User: What is the target, and where does the binder sit?

Advisor: The target is a bacterial DUF3846 domain-containing protein, possibly just one domain of it. The site combines a short helix, strands with hydrophobic side chains, and aspartate-rich loops.

User: Here is the target: MSKYCKYIIIKDNELKILKTKRMTDLVKRELGVFDYRDYLFEEDLSIYLLVKDLSIYDDDTTIIYRGYLNDCDGVFNGTVIFTKMDELGYVSLSNNDVDLILKHLCKLPNGLFEMRYSIDNTYQSFDC

And the starting 64-residue minibinder: MSEEEQQEALDKLKKVVEEKMDELSPNRQAGVTYLIERAEKYIGNERALKNLMDQVVERLAILQ

Predicted starting complex, target first:
Amino acid sequence: MSKYCKYIIIKDNELKILKTKRMTDLVKRELGVFDYRDYLFEEDLSIYLLVKDLSIYDDDTTIIYRGYLNDCDGVFNGTVIFTKMDELGYVSLSNNDVDLILKHLCKLPNGLFEMRYSIDNTYQSFDC
Amino acid sequence: MSEEEQQEALDKLKKVVEEKMDELSPNRQAGVTYLIERAEKYIGNERALKNLMDQVVERLAILQ
């Protein structure tokens, strides 16, 4: 019996919070059958950001990030999925996990999403 | 690499971007513009600058 897994997906300049009973199939459908790249978003909660392995060939910039991935800046292209995993596989994002992820995101006027690792702009910044 | 050499490398890349900008979709233009803006803030930090410039180069290379 499959459990519903809650995930966040950013695609086509839209962020959606959705559920699926078939998370593995969802990831293959959205990111590709062969491989995707997973990036650690939050270690203590095992939250990951998934992108297509060859995402640079996708048309659209989706997320610009600041102070992430070893305190560096950069860009993700194509569909992006936030998910949670344990040693057995995909686990549903909790409401608190979703709130945490959304605190790190804002939609810019140009339609892109900006992801900042620090949520307190008055004190903490990250350098590369 | 000195900061002057870093700025020269970035200026050279910016010139290539200007020549190819119209070939990118508007959304890709926004991404590349962001990467260049951030790269200018990291003059003096060779690792961060290279990381950002490499991301720009990758995005220009897909036009080939």
């Amino acid at each position: 019996m499959s459990k519903y897994c809650k995930y966040i997906i950013i695609k086509d300049n839209e962020l959606k919070i959705l559920k699926t009973k078939r998370m593995t199939d969802l990831v293959k459908r959205e990111l590709g059958v062969f491989d995707y790249r997973d990036y650690l978003f939050e270690e203590d909660l095992s939250i990951y950001l998934l992108v297509k392995d060859l995402s640079i060939y996708d048309d659209d910039t989706t997320i610009i990030y600041r102070g992430y991935l070893n305190d560096c800046d950069g860009v993700f292209n194509g569909t992006v999925i936030f998910t949670k995993m344990d040693e057995l596989g995909y686990v549903s994002l909790s409401n608190n996990d979703v709130d945490l992820i959304l605190k790190h995101l804002c939609k810019l006027p140009n339609g892109l999403f900006e992801m900042r690792y620090s949520i307190d702009n008055t004190y903490q910044s990250f350098d590369c | 690499m000195s900061e002057e050499e870093q700025q020269e490398a970035l200026d050279k890349l910016k010139k290539v971007v200007e020549e190819k900008m119209d070939e990118l979709s508007p959304n890709r233009q926004a991404g590349v513009t962001y990467l260049i803006e951030r790269a200018e803030k990291y003059i003096g930090n060779e690792r961060a600058l290279k990381n950002l410039m490499d991301q720009v180069v990758e995005r220009l290379a897909i036009l080939q």

How do they meet?

Advisor: The binder's helix 2 runs past target D60, I64 and R66, while helix 3 lies against target I56, D73 and V75. All structures and outcomes here are model predictions, not experimental findings. Each mutant is compared with the parent, the best design up to that point.

User: Should Q55→Y be considered a gain-of-binding mutant?

Advisor: No, it is predicted to lose binding. Binder Q55, on helix 3, hydrogen-bonds to the backbone of target D73 and V75. With tyrosine, the binder has no reliable placement, perhaps because the bulky ring cannot reproduce the slim amide's bonds. Q55 stays.

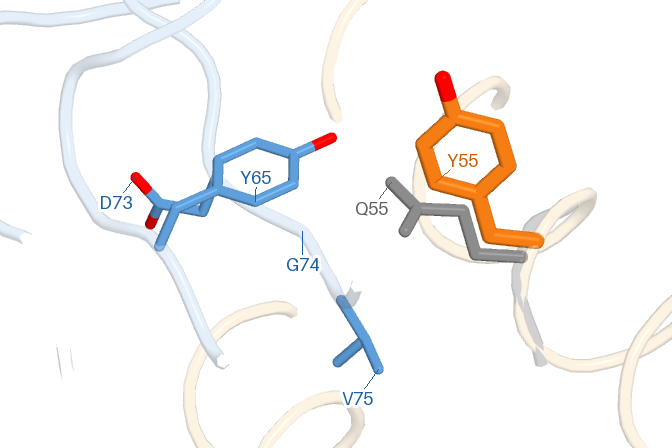
Q55→Y is overlaid on the parent's pose near target D73 and V75, with the old side chain gray, the new one orange and target residues blue. Only one of the repeated predictions is pictured each time, with dashes for its possible hydrogen bonds; only those that persist from model to model count as bonds in the text.

User: Suppose Y34→F and K41→E are introduced. What happens?

Advisor: Predicted binding improves. On helix 2, binder Y34 packs against target I64 and hydrogen-bonds to the Y65 backbone. F34 gives up that bond but contacts target I64, Y65, R66 and D73, suggesting that a plain ring settles in better. Binder position 41 makes no lasting contact either way, though its contribution cannot be separated. Both substitutions carry forward.

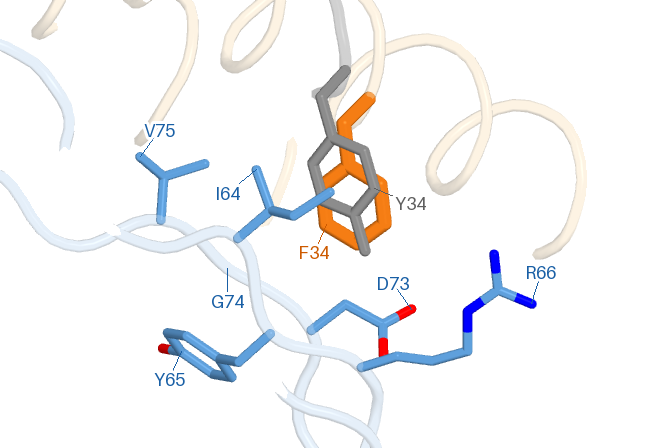
Y34→F is shown with target I64, Y65, R66 and D73.

User: Sort L35→F with R47→S and N51→L: stronger, weaker or no change?

Advisor: Much weaker, as modelled. In the parent, L35 rests on target G74 and V75, R47 meets target D127, and N51 grazes target C72 and D73. The mutant has no dependable pose. Phenylalanine may crowd the surface that leucine fits, but any of the substitutions could be responsible, and none is kept.

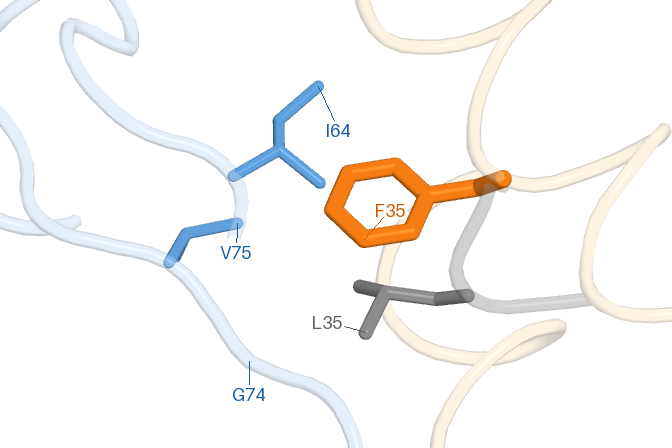
L35→F is shown with target I64, G74 and V75.

User: What's the verdict on S25→T, R28→K and L52→I?

Advisor: Unfavourable, with weaker predicted binding. Binder loop residue S25 hydrogen-bonds to target D60, R28 bonds to the backbone of target I56 and D59, and L52 leans on target D73. Conservative as the substitutions look, the docking becomes uncertain. Lysine has fewer hydrogen-bond donors than arginine, which may contribute. The parent stands.

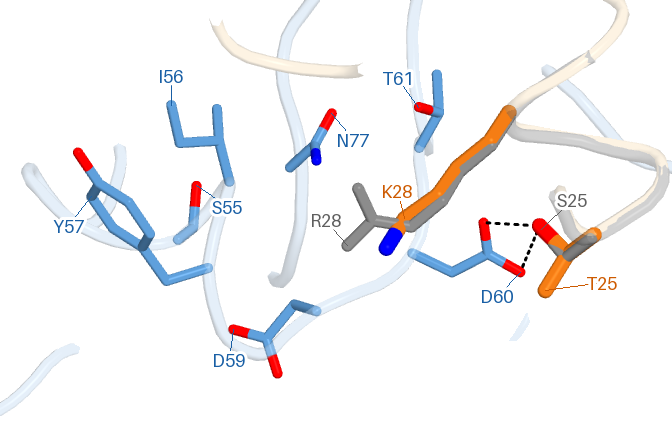
R28→K and S25→T appear beside target I56, D59 and D60.

User: Summarise the binding consequence of A30→L.

Advisor: Reduced binding is predicted. Binder A30, on helix 2, only brushes target N110 and L112, whereas leucine packs against both. Nearby, binder N27 gains a backbone hydrogen bond with target T61 and loses its bond to target N13. The added bulk may shift the helix, though the contacts don't clearly explain the loss. Alanine stays.

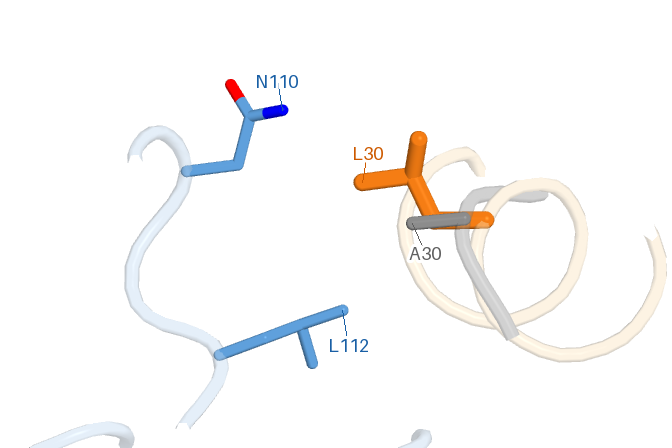
A30→L is shown with target N110 and L112.

User: Is R28→H with F34→Y a gain-of-binding mutant?

Advisor: No, modelled binding falls sharply, and no convincing complex emerges. Histidine may be too short for arginine's bonds to the backbone of target I56 and D59, while tyrosine returns a hydroxyl to the ring beside target I64. Their effects aren't separated, and both are dropped.

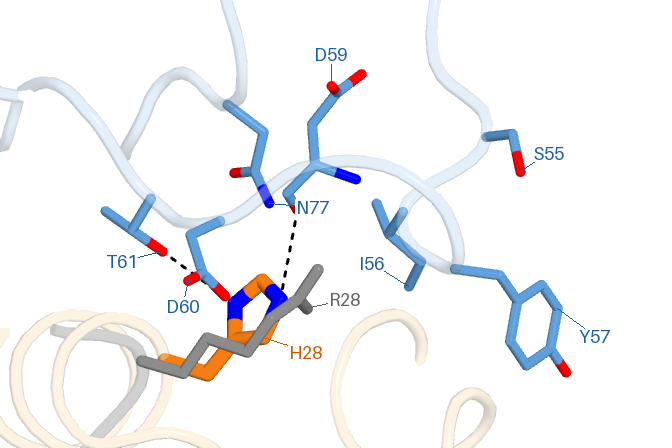
R28→H appears beside target I56, D59 and D60.

User: Suppose F34→I is introduced alone. What happens?

Advisor: Binding is expected to weaken greatly. Binder F34 spreads across target I64, Y65, R66 and D73, and with isoleucine the binding position is unresolved. Hydrophobicity alone seems insufficient, with the ring's reach and flat face probably mattering. F34 stays.

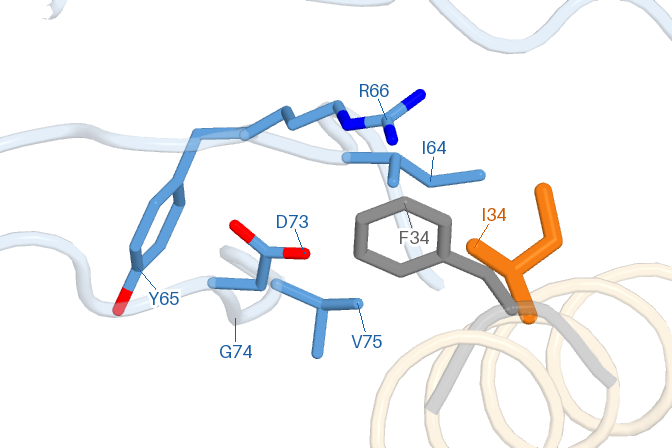
F34→I is shown with target I64, Y65, R66 and D73.

User: Where does R47→D with Q55→I belong: stronger, weaker or unchanged?

Advisor: Far weaker, by prediction, so the parent remains. On helix 3, R47 contacts target D127 and Q55 bonds to the backbone of target D73 and V75. The mutant cannot be placed with confidence. Isoleucine's side chain cannot hydrogen-bond, and aspartate might repel D127, so either could hurt.

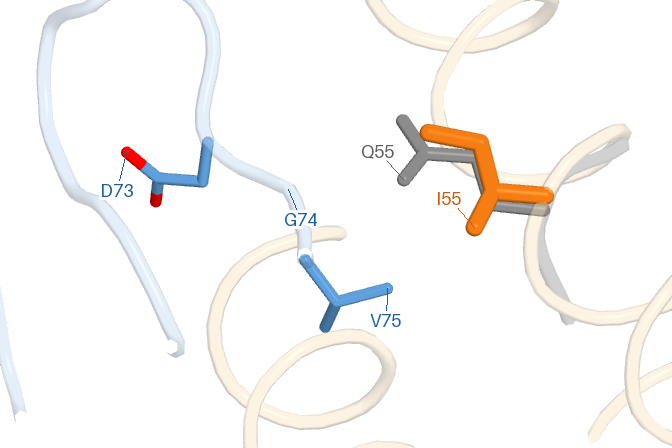
Q55→I appears beside target D73, G74 and V75.

User: What's the verdict on N27→D with Y42→F?

Advisor: Very unfavourable, with much weaker computed binding. Binder N27, on helix 2, hydrogen-bonds to target N13 and the T61 backbone while touching D60 and L112. Binder Y42 just skims target D73. The mutant's contacts are uncertain. A negative charge beside D60 is a plausible problem, though it isn't tested alone. Neither substitution is kept.

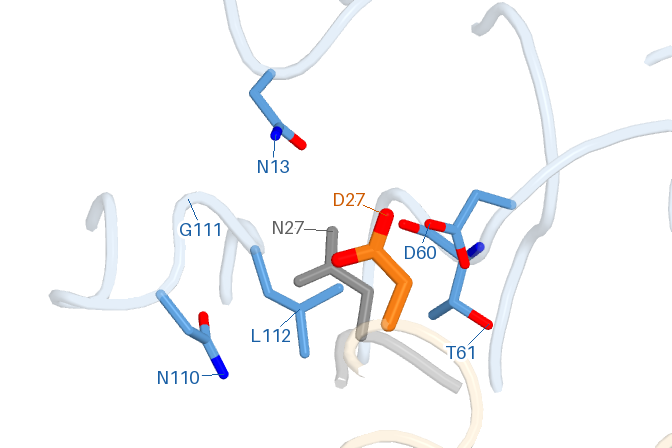
N27→D is overlaid on the parent's pose near target N13, D60, T61 and L112.

User: Summarise what R59→Q does to binding.

Advisor: It enhances predicted binding. On helix 3, binder R59 packs against target I56 and V75 and hydrogen-bonds to N77 and the V75 backbone. Glutamine keeps only the V75 packing and N77 bond, and binder R38 stops packing against target R66. These contacts don't explain the gain, but the positive charge appears unnecessary. This mutant becomes the parent.

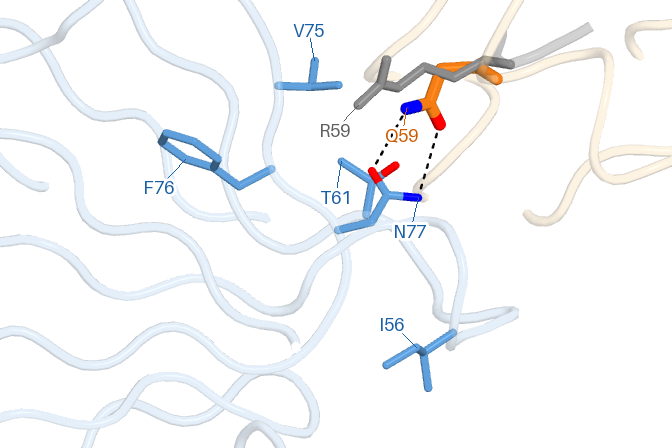
R59→Q is shown with target I56, V75 and N77.

User: Does E58→I count as a gain of binding?

Advisor: No, modelled binding is about the same. Either side chain at this helix 3 position lies against target L54, so its charge seems to matter little. The parent keeps E58.

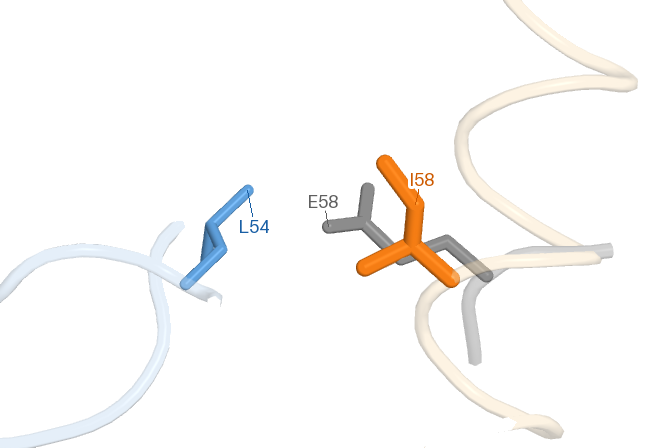
E58→I appears beside target L54.

User: Suppose the binder carries R28→Q. What happens?

Advisor: Binding is predicted to weaken. Glutamine keeps arginine's bond to the target D59 backbone, but a backbone hydrogen bond with D60 gives way to packing. Binder N27 and Y42 also lose their packing against target T61 and D73, respectively. Arginine's long, charged, forked side chain probably suits this acidic loop better, and it stays.

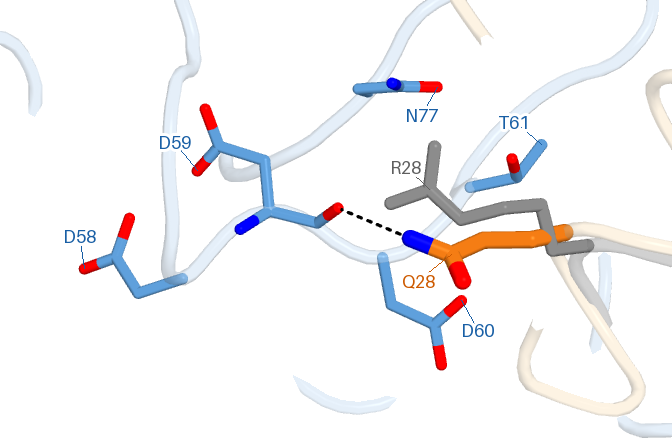
R28→Q is shown with target D59, D60 and T61.

User: Sort L35→G with R38→Q: stronger, weaker or no change?

Advisor: Much weaker in the prediction, with no trustworthy pose. Glycine removes the side chain covering target G74 and V75 and may loosen helix 2. Glutamine cannot form binder R38's salt bridge to target D73, though it also removes a like charge near target R66. The blame can't be divided, and the parent stands.

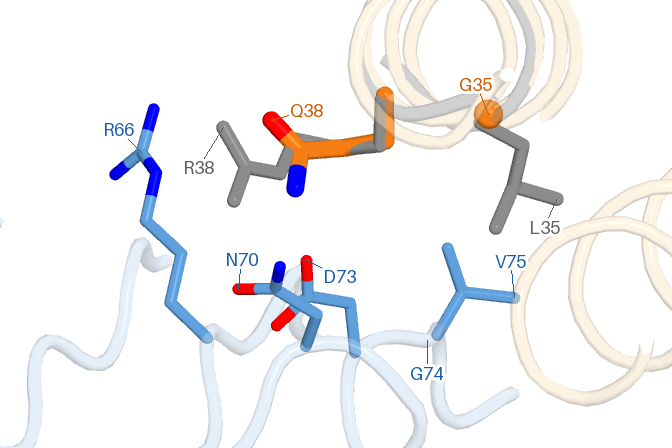
R38→Q and L35→G are overlaid on the parent's pose near target R66, D73, G74 and V75.

User: What's the verdict on R28→Q, R38→D and L52→R?

Advisor: Strongly unfavourable for predicted binding. In the parent, R28 bonds to target D59 and D60, while R38 and L52 both meet target D73. The mutant's arrangement is unresolved. R28→Q already hurts alone, and the new charges around D73 may add to that, but neither can be judged individually. All are discarded.

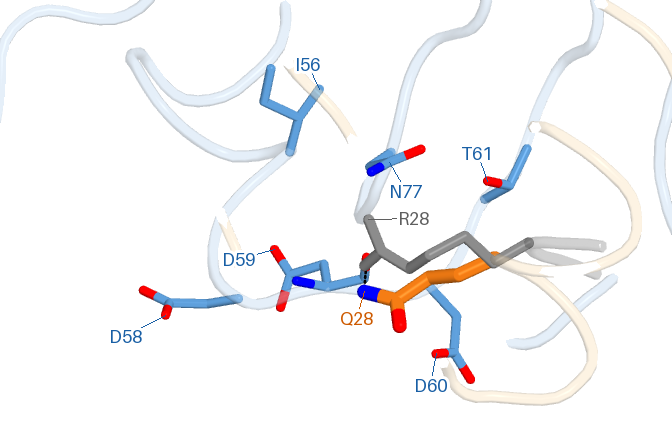
R28→Q appears beside target I56, D59 and D60.

User: Summarise the consequence of G31→V with I62→V.

Advisor: Greatly reduced binding is expected. Binder G31, on helix 2, hardly reaches the target, while valine presses on target V75 and L112. Binder position 62 switches from target D58 to I56, and binder N51 gains a bond to the target D73 backbone. However, binder S25, N27 and R28 lose contacts with target D60 and T61. V31 may wedge that end away, although it isn't isolated. The parent remains.

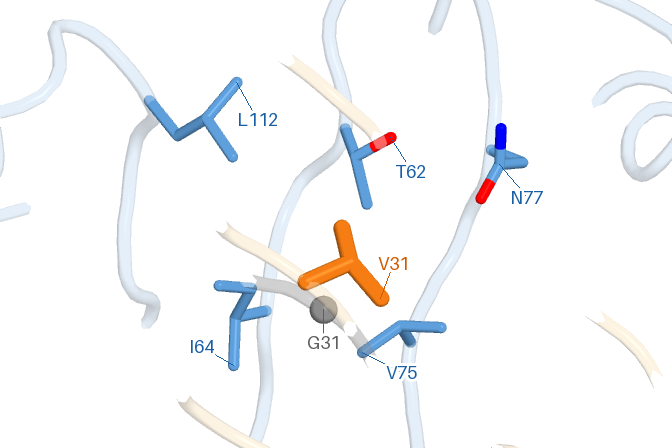
G31→V is shown with target I64, V75 and L112.

User: Should Y42→K be considered a gain-of-binding mutant?

Advisor: Yes, it gains predicted binding. Binder Y42, on helix 2, now packs against target N70 and D73 and hydrogen-bonds to D73. Lysine only grazes target D71 and D73, and binder N27 loses its packing against target T61. Direct contacts don't account for the gain, but attraction to the acidic loop might. K42 carries forward.

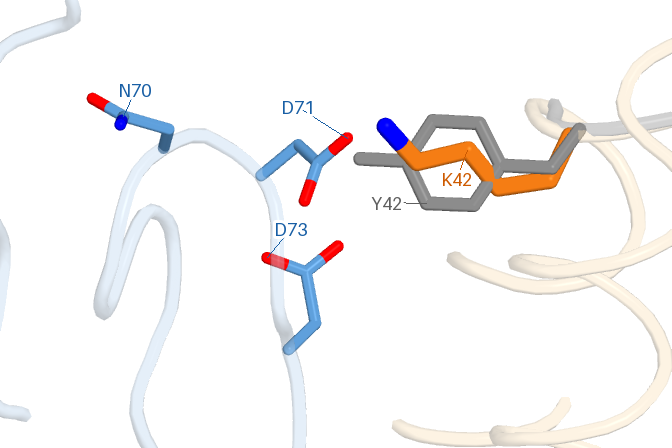
Y42→K appears beside target N70, D71 and D73.

User: Suppose K12→A, R38→D and A61→S are introduced. What happens?

Advisor: Computed binding improves, making this the new parent. Binder R38 forms a salt bridge with target D73 but sits near the positive R66. Aspartate reverses that, pairing with R66 while lying against the negative D73, a repulsion that binder K42 may ease. Binder R28 trades a backbone bond for a salt bridge with target D60, and binder A30 settles against target N110 and L112. Before and after, binder position 12 has no steady contact and 61 only brushes target Y57. R38→D is thus the likeliest contributor, though unproven.

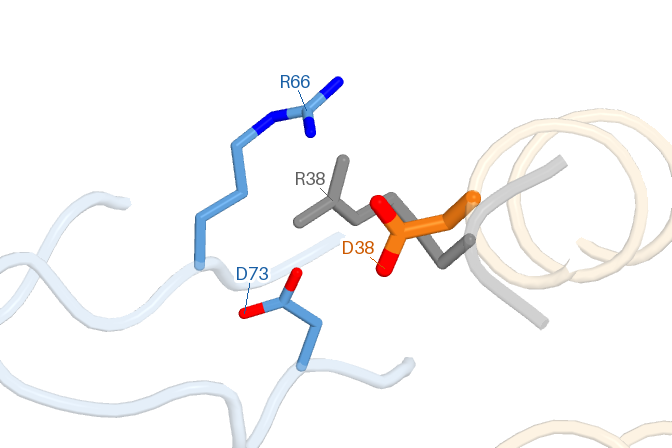
R38→D is shown with target R66 and D73.

User: Which design is best overall?

Advisor: That last mutant, which is predicted to bind far better than the start, with a confidently modelled interface. It carries K12→A, Y34→F, R38→D, K41→E, Y42→K, R59→Q and A61→S.

Its sequence is: MSEEEQQEALDALKKVVEEKMDELSPNRQAGVTFLIEDAEEKIGNERALKNLMDQVVEQLSILQ

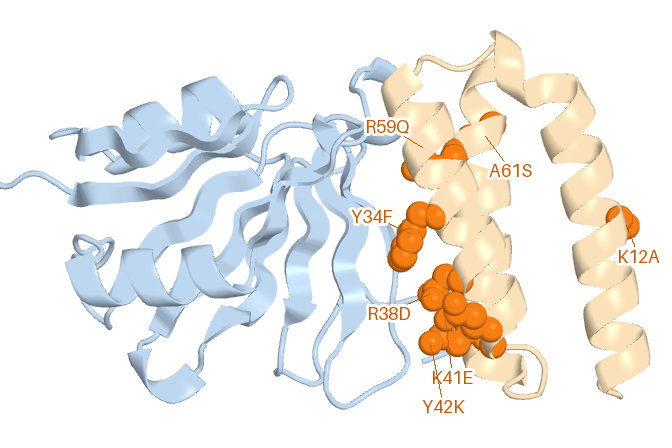
The final complex shows the target in pale blue and the binder in pale orange, with side chains that differ from the start as orange spheres.

User: What does this target want from a binder?

Advisor: The predictions favour a hydrophobic centre, with binder F34's ring against target I64 and binder L35 over target G74 and V75. Small residues at binder positions 30 and 31 seem to leave the necessary room. Around that centre, neutral amides supply hydrogen bonds: binder N27 to target N13 and T61, Q55 to the backbone of target D73 and V75, and Q59 to target N77.

They also favour locally matched charges, with binder R28 pairing with target D60, K42 with target D71 and D73, and, in that company, D38 with target R66. They argue against replacing R28 or Q55, removing the ring at 34, or adding bulk at 30. Changing L35, enlarging G31 and making position 27 acidic also look risky, though that evidence comes only from combined substitutions.